A nanobody against the loops of a blue copper domain

A site made of loops poses a mixed chemical problem. Its exposed nonpolar side chains offer surface to bury, but they lie among polar groups that need new hydrogen bond partners once water is displaced. The target here, a blue (type 1) copper domain-containing protein from unclassified Gemmatimonadota, presents such a site to a 120-residue nanobody. All structures and effects described come from computational prediction and may not match real binding.

Target sequence: MRLNVGIAAAIIAAGCGGSSSSSYGTGNNPPPPPPPPPAAPVETISMTDYAFTQSTLTIKAGTVVKWVNNGNTSHTATSDVAGTFDSGALGPPTTTTPGGTFQKTFTTPGTYAYHCTFHGTPGSVPGTMKGTITVQ

Starting nanobody: QVQLVETGGGLVQAGGSLRLSCAASGNISSILPSGWFRQAPGKQRELVAAIHRGGYTNYADSVKGRFTISRDNTKGSVYLQMNSLKPEDTAVYYCAADVPLSPTKVKQYWGRGTQVTVSS

A model of the two together, with the target as the first chain:
Amino acid sequence: MRLNVGIAAAIIAAGCGGSSSSSYGTGNNPPPPPPPPPAAPVETISMTDYAFTQSTLTIKAGTVVKWVNNGNTSHTATSDVAGTFDSGALGPPTTTTPGGTFQKTFTTPGTYAYHCTFHGTPGSVPGTMKGTITVQ
Amino acid sequence: QVQLVETGGGLVQAGGSLRLSCAASGNISSILPSGWFRQAPGKQRELVAAIHRGGYTNYADSVKGRFTISRDNTKGSVYLQMNSLKPEDTAVYYCAADVPLSPTKVKQYWGRGTQVTVSS
């Protein structure tokens, strides 16, 4: 497949320096660049006190998951399997700053259970702030 | 020192209503009540409802549609309107505030609680 391209970011202009194309030219023009890849999909999980708003979420591989703290206190998104991901403490919004955020791109299919370390572990209260990402 | 004070508990017949109130003494703006928890005898303390400064709310499934949490930002008070009460709602109700102390620690402040008893 051929694309007619007078390419170059700035060169379509001025001096005939050799990137011009002409309808009288019998040479092949270089193909235009391929289109940019589509943006990765983004799924947003709000952290409220004391829950993840999409506590069970299924995504396709390649999806970016973004956690946003919309609660009154700090929360974390921390994988149950150590070392897989950990947002650390994400602060609450104030009158002058938005709440903390954390992103992770999930490329490997599987099930990823996670929790808030402050509110979703044994001995914490309520102890139920947990979620699951299923990647297909 | 922060103290959380709950009021409005009592005895009510099933189907009745109560309104709980919570305020922090000392009125420290960095410490706001975040919600209501309850504990029935022999059970663990569970979340009932939470509200944050921007107005997002979270409810336990067992109370959705019956309870409403609200906040007066000027007083720093949090309220729980409890309608269509059931005997299963019988518990001590606690107001809570969760204060970030460090990047790794949150401290939970609790009131002494107020008894809610729903008779059949």
């Amino acid at each position: 497949m051929r694309l007619n391209v007078g390419i170059a970011a700035a060169i379509i202009a001025a001096g005939c320096g050799g990137s011009s194309s002409s309808s009288y030219g019998t040479g092949n023009n270089p193909p235009p660049p391929p289109p940019p890849p589509p943006a990765a999909p983004v799924e947003t999980i709000s952290m409220t006190d004391y829950a993840f708003t999409q506590s069970t979420l299924t995504i396709k591989a390649g999806t970016v998951v973004k956690w946003v703290n919309n609660g009154n206190t700090s929360h974390t998104a921390t994988s149950d399997v150590a070392g897989t991901f950990d947002s650390g403490a994400l602060g609450p919004p104030t009158t002058t700053t938005p709440g903390g955020t954390f992103q992770k791109t999930f490329t490997t299919p599987g099930t990823y259970a996670y929790h808030c370390t402050f509110h979703g572990t044994p001995g914490s209260v309520p102890g139920t702030m947990k979620g699951t990402i299923t990647v297909q | 020192q922060v103290q959380l004070v709950e009021t409005g508990g009592g005895l009510v017949q099933a189907g009745g209503s109560l309104r709980l109130s919570c305020a922090a003494s000392g009125n420290i703006s960095s410490i706001l009540p975040s919600g209501w928890f309850r504990q029935a005898p022999g059970k663990q303390r569970e979340l009932v409802a939470a509200i944050h400064r921007g107005g997002y709310t979270n409810y336990a499934d067992s109370v959705k549609g019956r309870f409403t949490i609200s906040r007066d930002n000027t007083k720093g008070s949090v309220y729980l309107q409890m309608n269509s009460l059931k005997p299963e709602d019988t518990a001590v109700y606690y107001c809570a505030a969760d204060v970030p102390l460090s990047p790794t620690k949150v401290k939970q402040y609790w009131g002494r609680g107020t008894q809610v008893t729903v008779s059949s």

Numbering runs sequentially along each chain, without an antibody scheme. Each candidate carries mutations in the template, the best binder so far. At the start, the binder's first two recognition loops, CDR1 and CDR2, lie against target Asp49, Tyr50 and the stretch from Asn70 to Asn72. CDR3 reaches target Tyr50, Thr73, Ser74, Phe118, His119 and Val125, while framework side chains cover target Tyr50, Val125 and Pro126.

Following mutation of His52 to Leu in CDR2, the complex shows greatly impaired predicted binding. The histidine hydrogen bonds to the backbone of target Asn70 and rests against Asn70 and Gly71. Leucine keeps much of the bulk with no polar group, which may suit this backbone poorly, although the candidate cannot be placed reliably on the target. The template is kept.

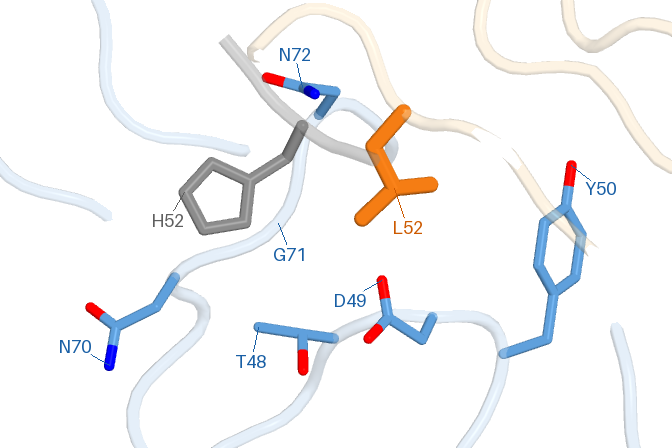
His52 to Leu near target Asn70, Gly71 and Asn72, with the old side chain gray, the new one orange and target residues blue. These views use one predicted model apiece and draw its polar contacts as dashes; some don't hold up in repeat predictions, and the text doesn't count them.

Here Gln108 to Asp, in CDR3, is examined. Predicted binding is sharply diminished by it, and no dependable pose emerges. The glutamine hydrogen bonds to the backbone of target Val125. Aspartate is shorter and its charged side chain cannot donate a hydrogen bond, so it probably fails to keep this link.

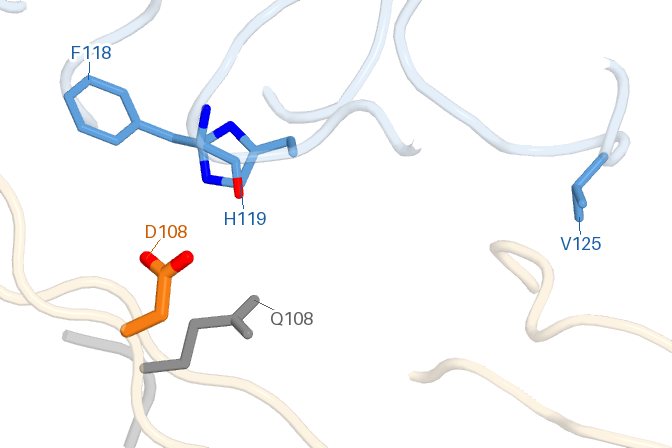
Gln108 to Asp beside target Phe118, His119 and Val125.

In this binder, Asn58 to Arg in CDR2 together with Asp98 to Glu in CDR3 reduces predicted binding. Asn58 only grazes the target, whereas arginine hydrogen bonds to target Thr48 and leans on Ala51. Glutamate retains the aspartate's partners, target Tyr50, Thr73 and His119, but binder Ser34 loses its bond to Tyr50 and binder Pro100 leaves target Ser74. The longer acid may displace its neighbours, though neither mutation is tested alone. Both are dropped.

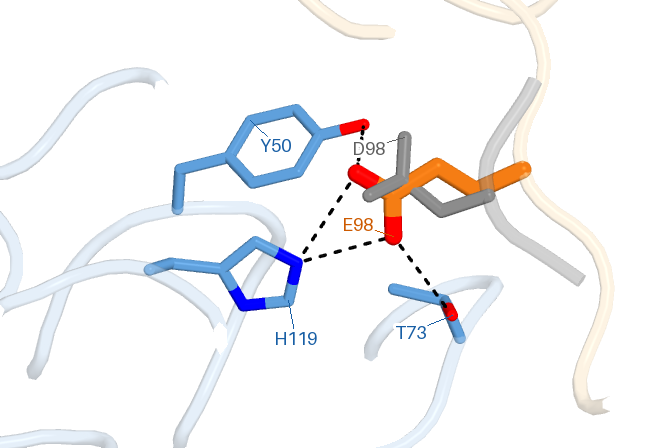
Asp98 to Glu among target Tyr50, Thr73 and His119.

Following Ser34 to Gly in CDR1 and Asp98 to Asn, the complex shows impaired binding in the model, and its geometry is uncertain. Both original residues hydrogen bond to target Tyr50. Removing the hydroxyl and neutralizing the carboxylate plausibly loosens that network, but the share of each is unknown.

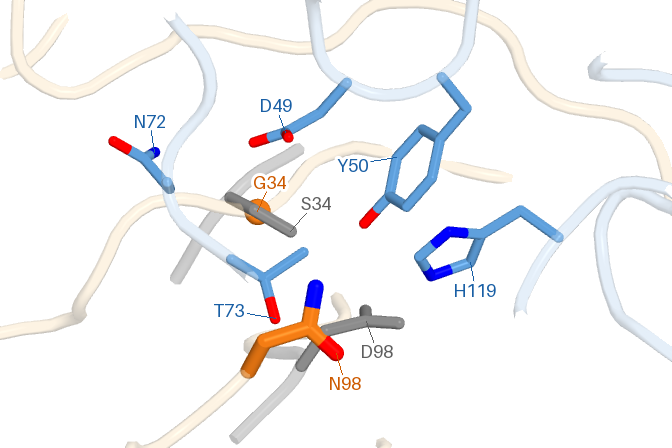
Ser34 to Gly and Asp98 to Asn, laid onto the template's pose near target Tyr50, Thr73 and His119.

The next candidate pairs Asp98 to Gly with Gln108 to Asp. Computed binding is greatly diminished, with no reliable placement. Glycine removes the carboxylate that engages target Tyr50 and His119. Since Asp108 is already very damaging alone, however, the result says little about position 98.

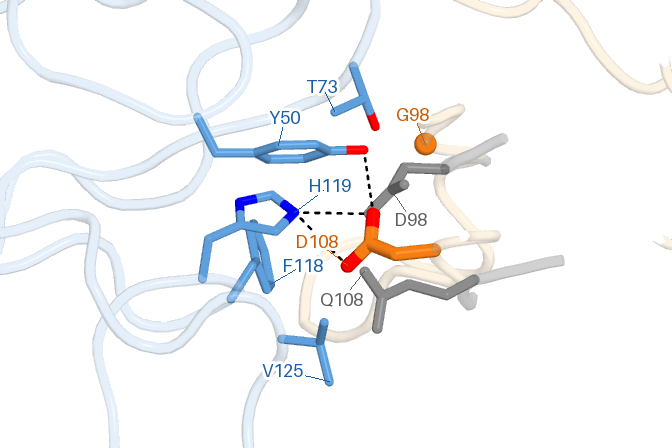
Asp98 to Gly and Gln108 to Asp with target Tyr50, His119 and Val125.

In this binder, Gln108 to Thr strongly reduces expected binding and leaves the pose unresolved. Threonine is neutral and can donate a hydrogen bond, so charge alone cannot account for the losses at this position. Like aspartate, it is shorter than glutamine, which suggests that reach to the backbone of target Val125 matters.

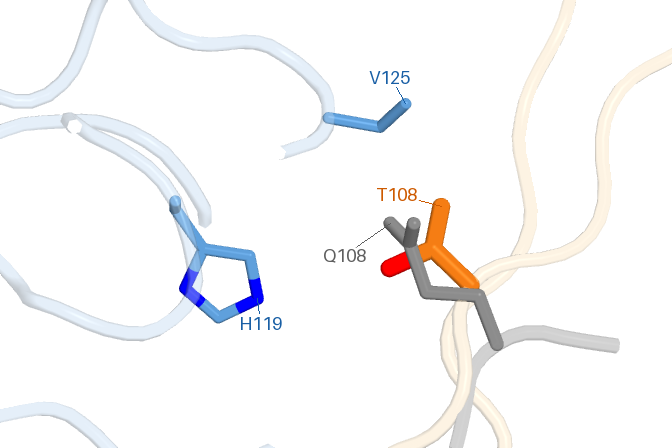
Gln108 to Thr beside target His119 and Val125.

Following Val106 to Glu in CDR3, the complex shows severely impaired predicted binding. Valine lies against the ring of target Phe118. The candidate has no trustworthy pose, but a likely cost is the removal of water from a carboxylate beside an aromatic ring that offers no compensating charge.

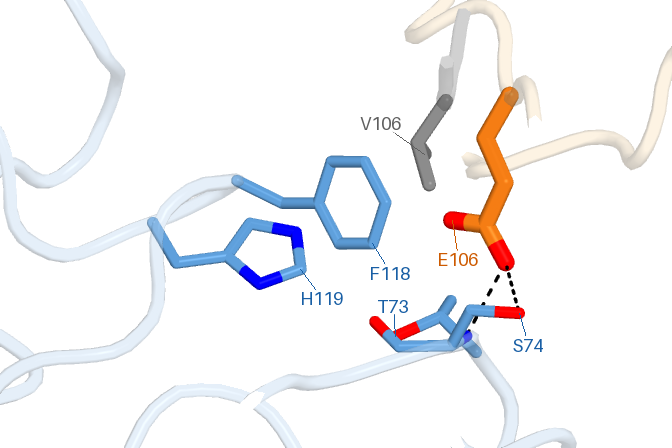
Val106 to Glu near target Ser74, Phe118 and His119.

Here the adjacent mutation Lys105 to Ser is examined. Modelled binding is essentially unaffected by it. Lysine and serine each merely brush target Phe118, so neither length nor charge seems important at this position. The starting design remains the template.

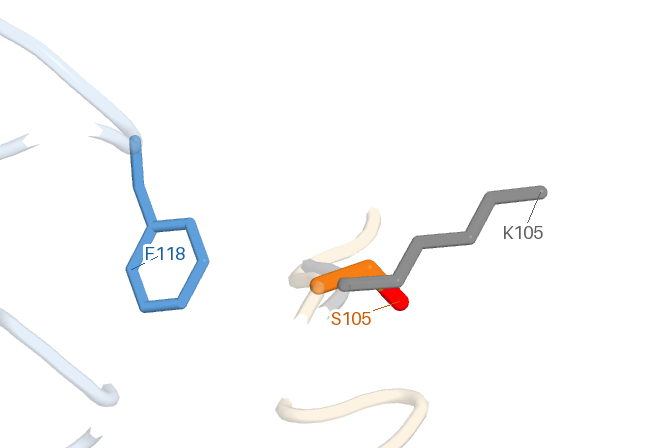
Lys105 to Ser beside target Phe118.

In this binder, Pro33 to Gln in CDR1 with Val99 to Ile in CDR3 greatly reduces predicted binding. The original residues make only glancing contact, with target Asn72 and Thr73 respectively, and the candidate cannot be positioned with confidence. The contacts do not explain the loss, though altered loop shape is a possibility.

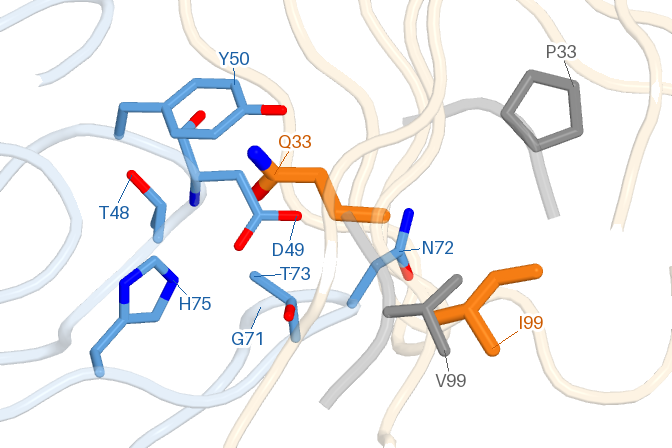
Pro33 to Gln and Val99 to Ile, laid onto the template's pose near target Tyr50, Asn72 and Thr73.

Following His52 to Thr, the complex shows improved predicted binding. Threonine gives up the bond to the backbone of target Asn70 but stays against Gly71. Meanwhile binder Asp98 gains a hydrogen bond to target Thr73 and contact with His119, and binder Pro100 moves from target Ser74 to Thr73. A small polar residue may let CDR3 settle more closely, as the larger, nonpolar leucine apparently does not. This candidate becomes the template.

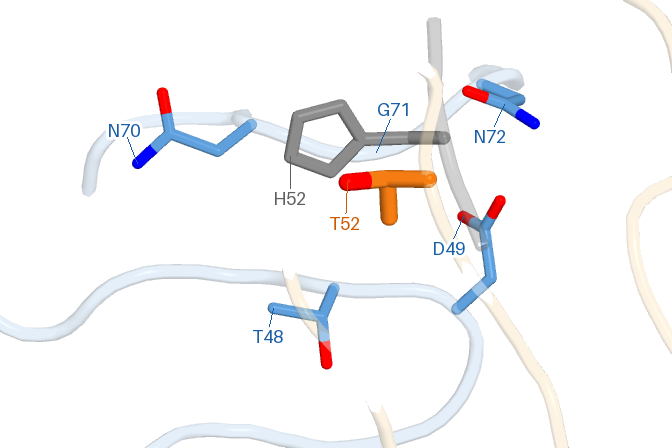
His52 to Thr near target Asn70, Gly71 and Asn72.

Here Ala50 to Arg and Arg53 to Ser, both in CDR2, are examined. Expected binding is greatly diminished, and no clear pose is found. Ala50 fits against target Asp49 and Tyr50, while Arg53 bonds through its backbone to target Asn72 and also reaches the backbone of target Pro93. Arginine may be too large for position 50 despite the nearby acid, or serine too short for position 53.

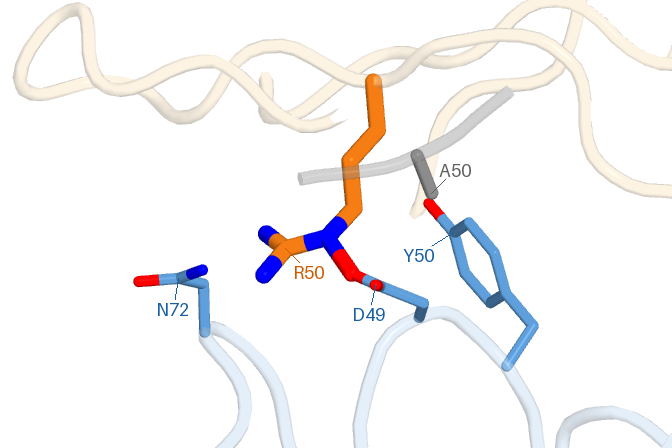
Ala50 to Arg beside target Asp49, Tyr50 and Asn72.

In this binder, returning Thr52 to His while changing Pro100 to Arg sharply reduces computed binding and leaves the placement doubtful. The reversal undoes the earlier gain, and arginine replaces a compact CDR3 ring that sits against target Thr73 and Pro92. Losing that fit and the proline's rigidity may add to the cost.

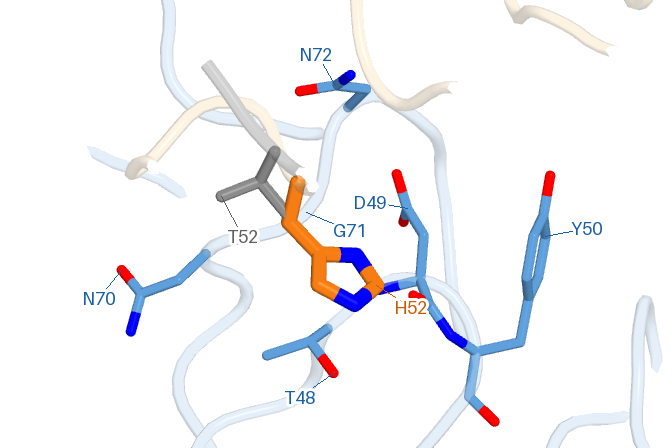
Thr52 to His, laid onto the template's pose near target Asn70, Gly71 and Asn72.

Following Ser34 to Lys, the complex shows greatly impaired binding in the model. Serine hydrogen bonds to target Tyr50, whereas lysine finds no stable partner. Binder Asp98 also loses its bonds to target Thr73 and its packing against His119. The long, charged chain seems to disturb the surrounding interface as well as its own position.

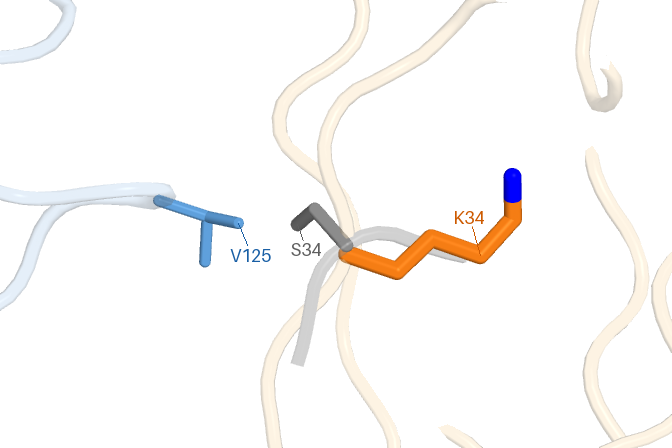
Ser34 to Lys with target Val125, the template laid onto the candidate's pose.

Here Thr52 to Lys is examined. Predicted binding is strongly diminished by it. Threonine's contact with target Gly71 gives way to faint contact with Asn70 and Asn72, and binder Tyr56 leaves Asn70. Binder Pro100 regains target Ser74, but Asp98 loses the contacts it acquired with threonine, again suggesting that a compact residue at 52 helps seat CDR3. The template keeps Thr52.

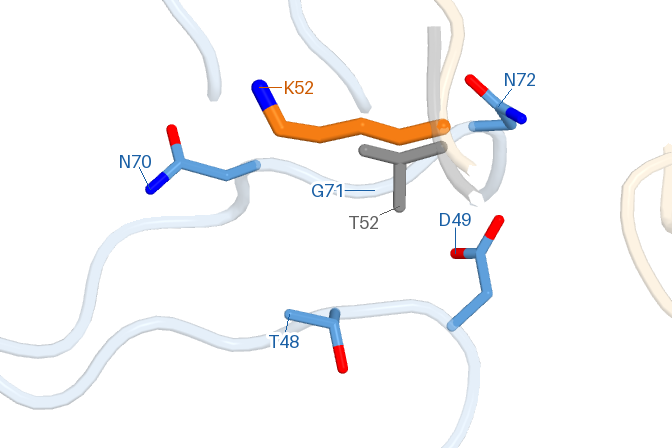
Thr52 to Lys near target Asn70, Gly71 and Asn72.

In this binder, Pro33 to Leu together with Asn58 to His boosts predicted binding. The pose shifts, and where proline only skims target Asn72, leucine nestles against target Tyr50, Val125 and Pro126. His58 stays peripheral, just reaching target Thr128. Binder Ser34, Phe37 and Leu47 give up their hold on Tyr50, while binder Thr52 now meets that ring, Leu47 meets Pro126 and Leu32 meets Asn72. Burial of the leucine is the likeliest cause, consistent with the poor showing of the candidate bearing polar Gln33, but neither mutation is isolated. Both enter the template.

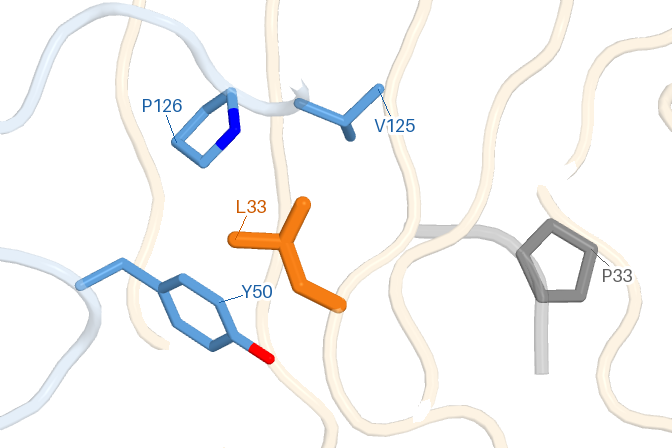
Pro33 to Leu with target Tyr50, Val125 and Pro126, the parent binder laid onto the candidate's pose.

Following Asp98 to Ser and Pro103 to Ser, both in CDR3, the complex shows severely impaired predicted binding, with no dependable pose. Asp98 still hydrogen bonds to target Tyr50 and His119 in the template, and the Pro103 backbone bonds to target Ser74. Serine may lack the reach and charge for the first role or the rigidity for the second. Neither mutation is kept.

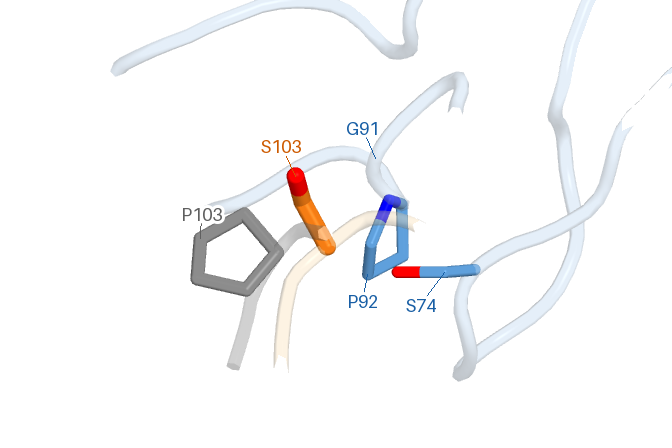
Pro103 to Ser, laid onto the template's pose near target Ser74, Gly91 and Pro92.

The best design therefore carries Pro33 to Leu, His52 to Thr and Asn58 to His. Its predicted binding is far better than that of the start, and its interface is modelled with confidence.

Final nanobody: QVQLVETGGGLVQAGGSLRLSCAASGNISSILLSGWFRQAPGKQRELVAAITRGGYTHYADSVKGRFTISRDNTKGSVYLQMNSLKPEDTAVYYCAADVPLSPTKVKQYWGRGTQVTVSS

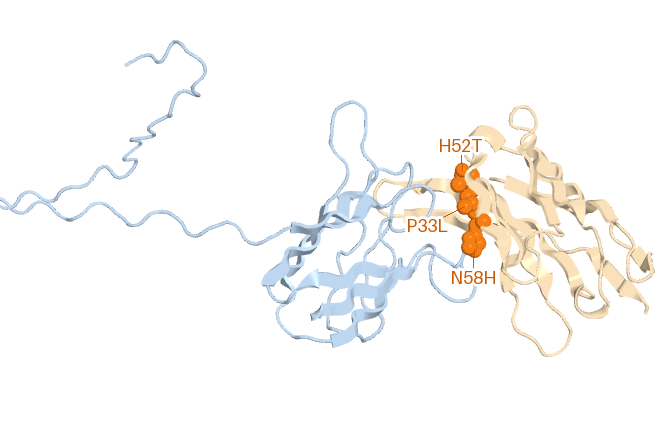
The whole final complex, with the target pale blue, the binder pale orange and the side chains that differ from the start as orange spheres.

The predictions favor a binder that covers target Tyr50, Val125 and Pro126 with nonpolar side chains, here Leu33 supported by framework Phe37, Leu47 and Trp110, and that offers target Phe118 a nonpolar partner such as Val106. They also favor polar groups of suitable length. Binder Gln108 reaches the target backbone at Phe118 and Val125, and binder Asp98 bridges target Tyr50 and His119. Every candidate lacking that aspartate fares worse, although each carries a second mutation. The binder backbone from Ser102 to Thr104 holds target Ser74, and position 52 does best with small, polar threonine.

Binder position 105 appears tolerant, and the contribution of 58 is unsettled. The changes to avoid, on these predictions, are shorter side chains at 108, leucine or lysine at 52, lysine at 34, and an acid at 106 beside the target's aromatic ring.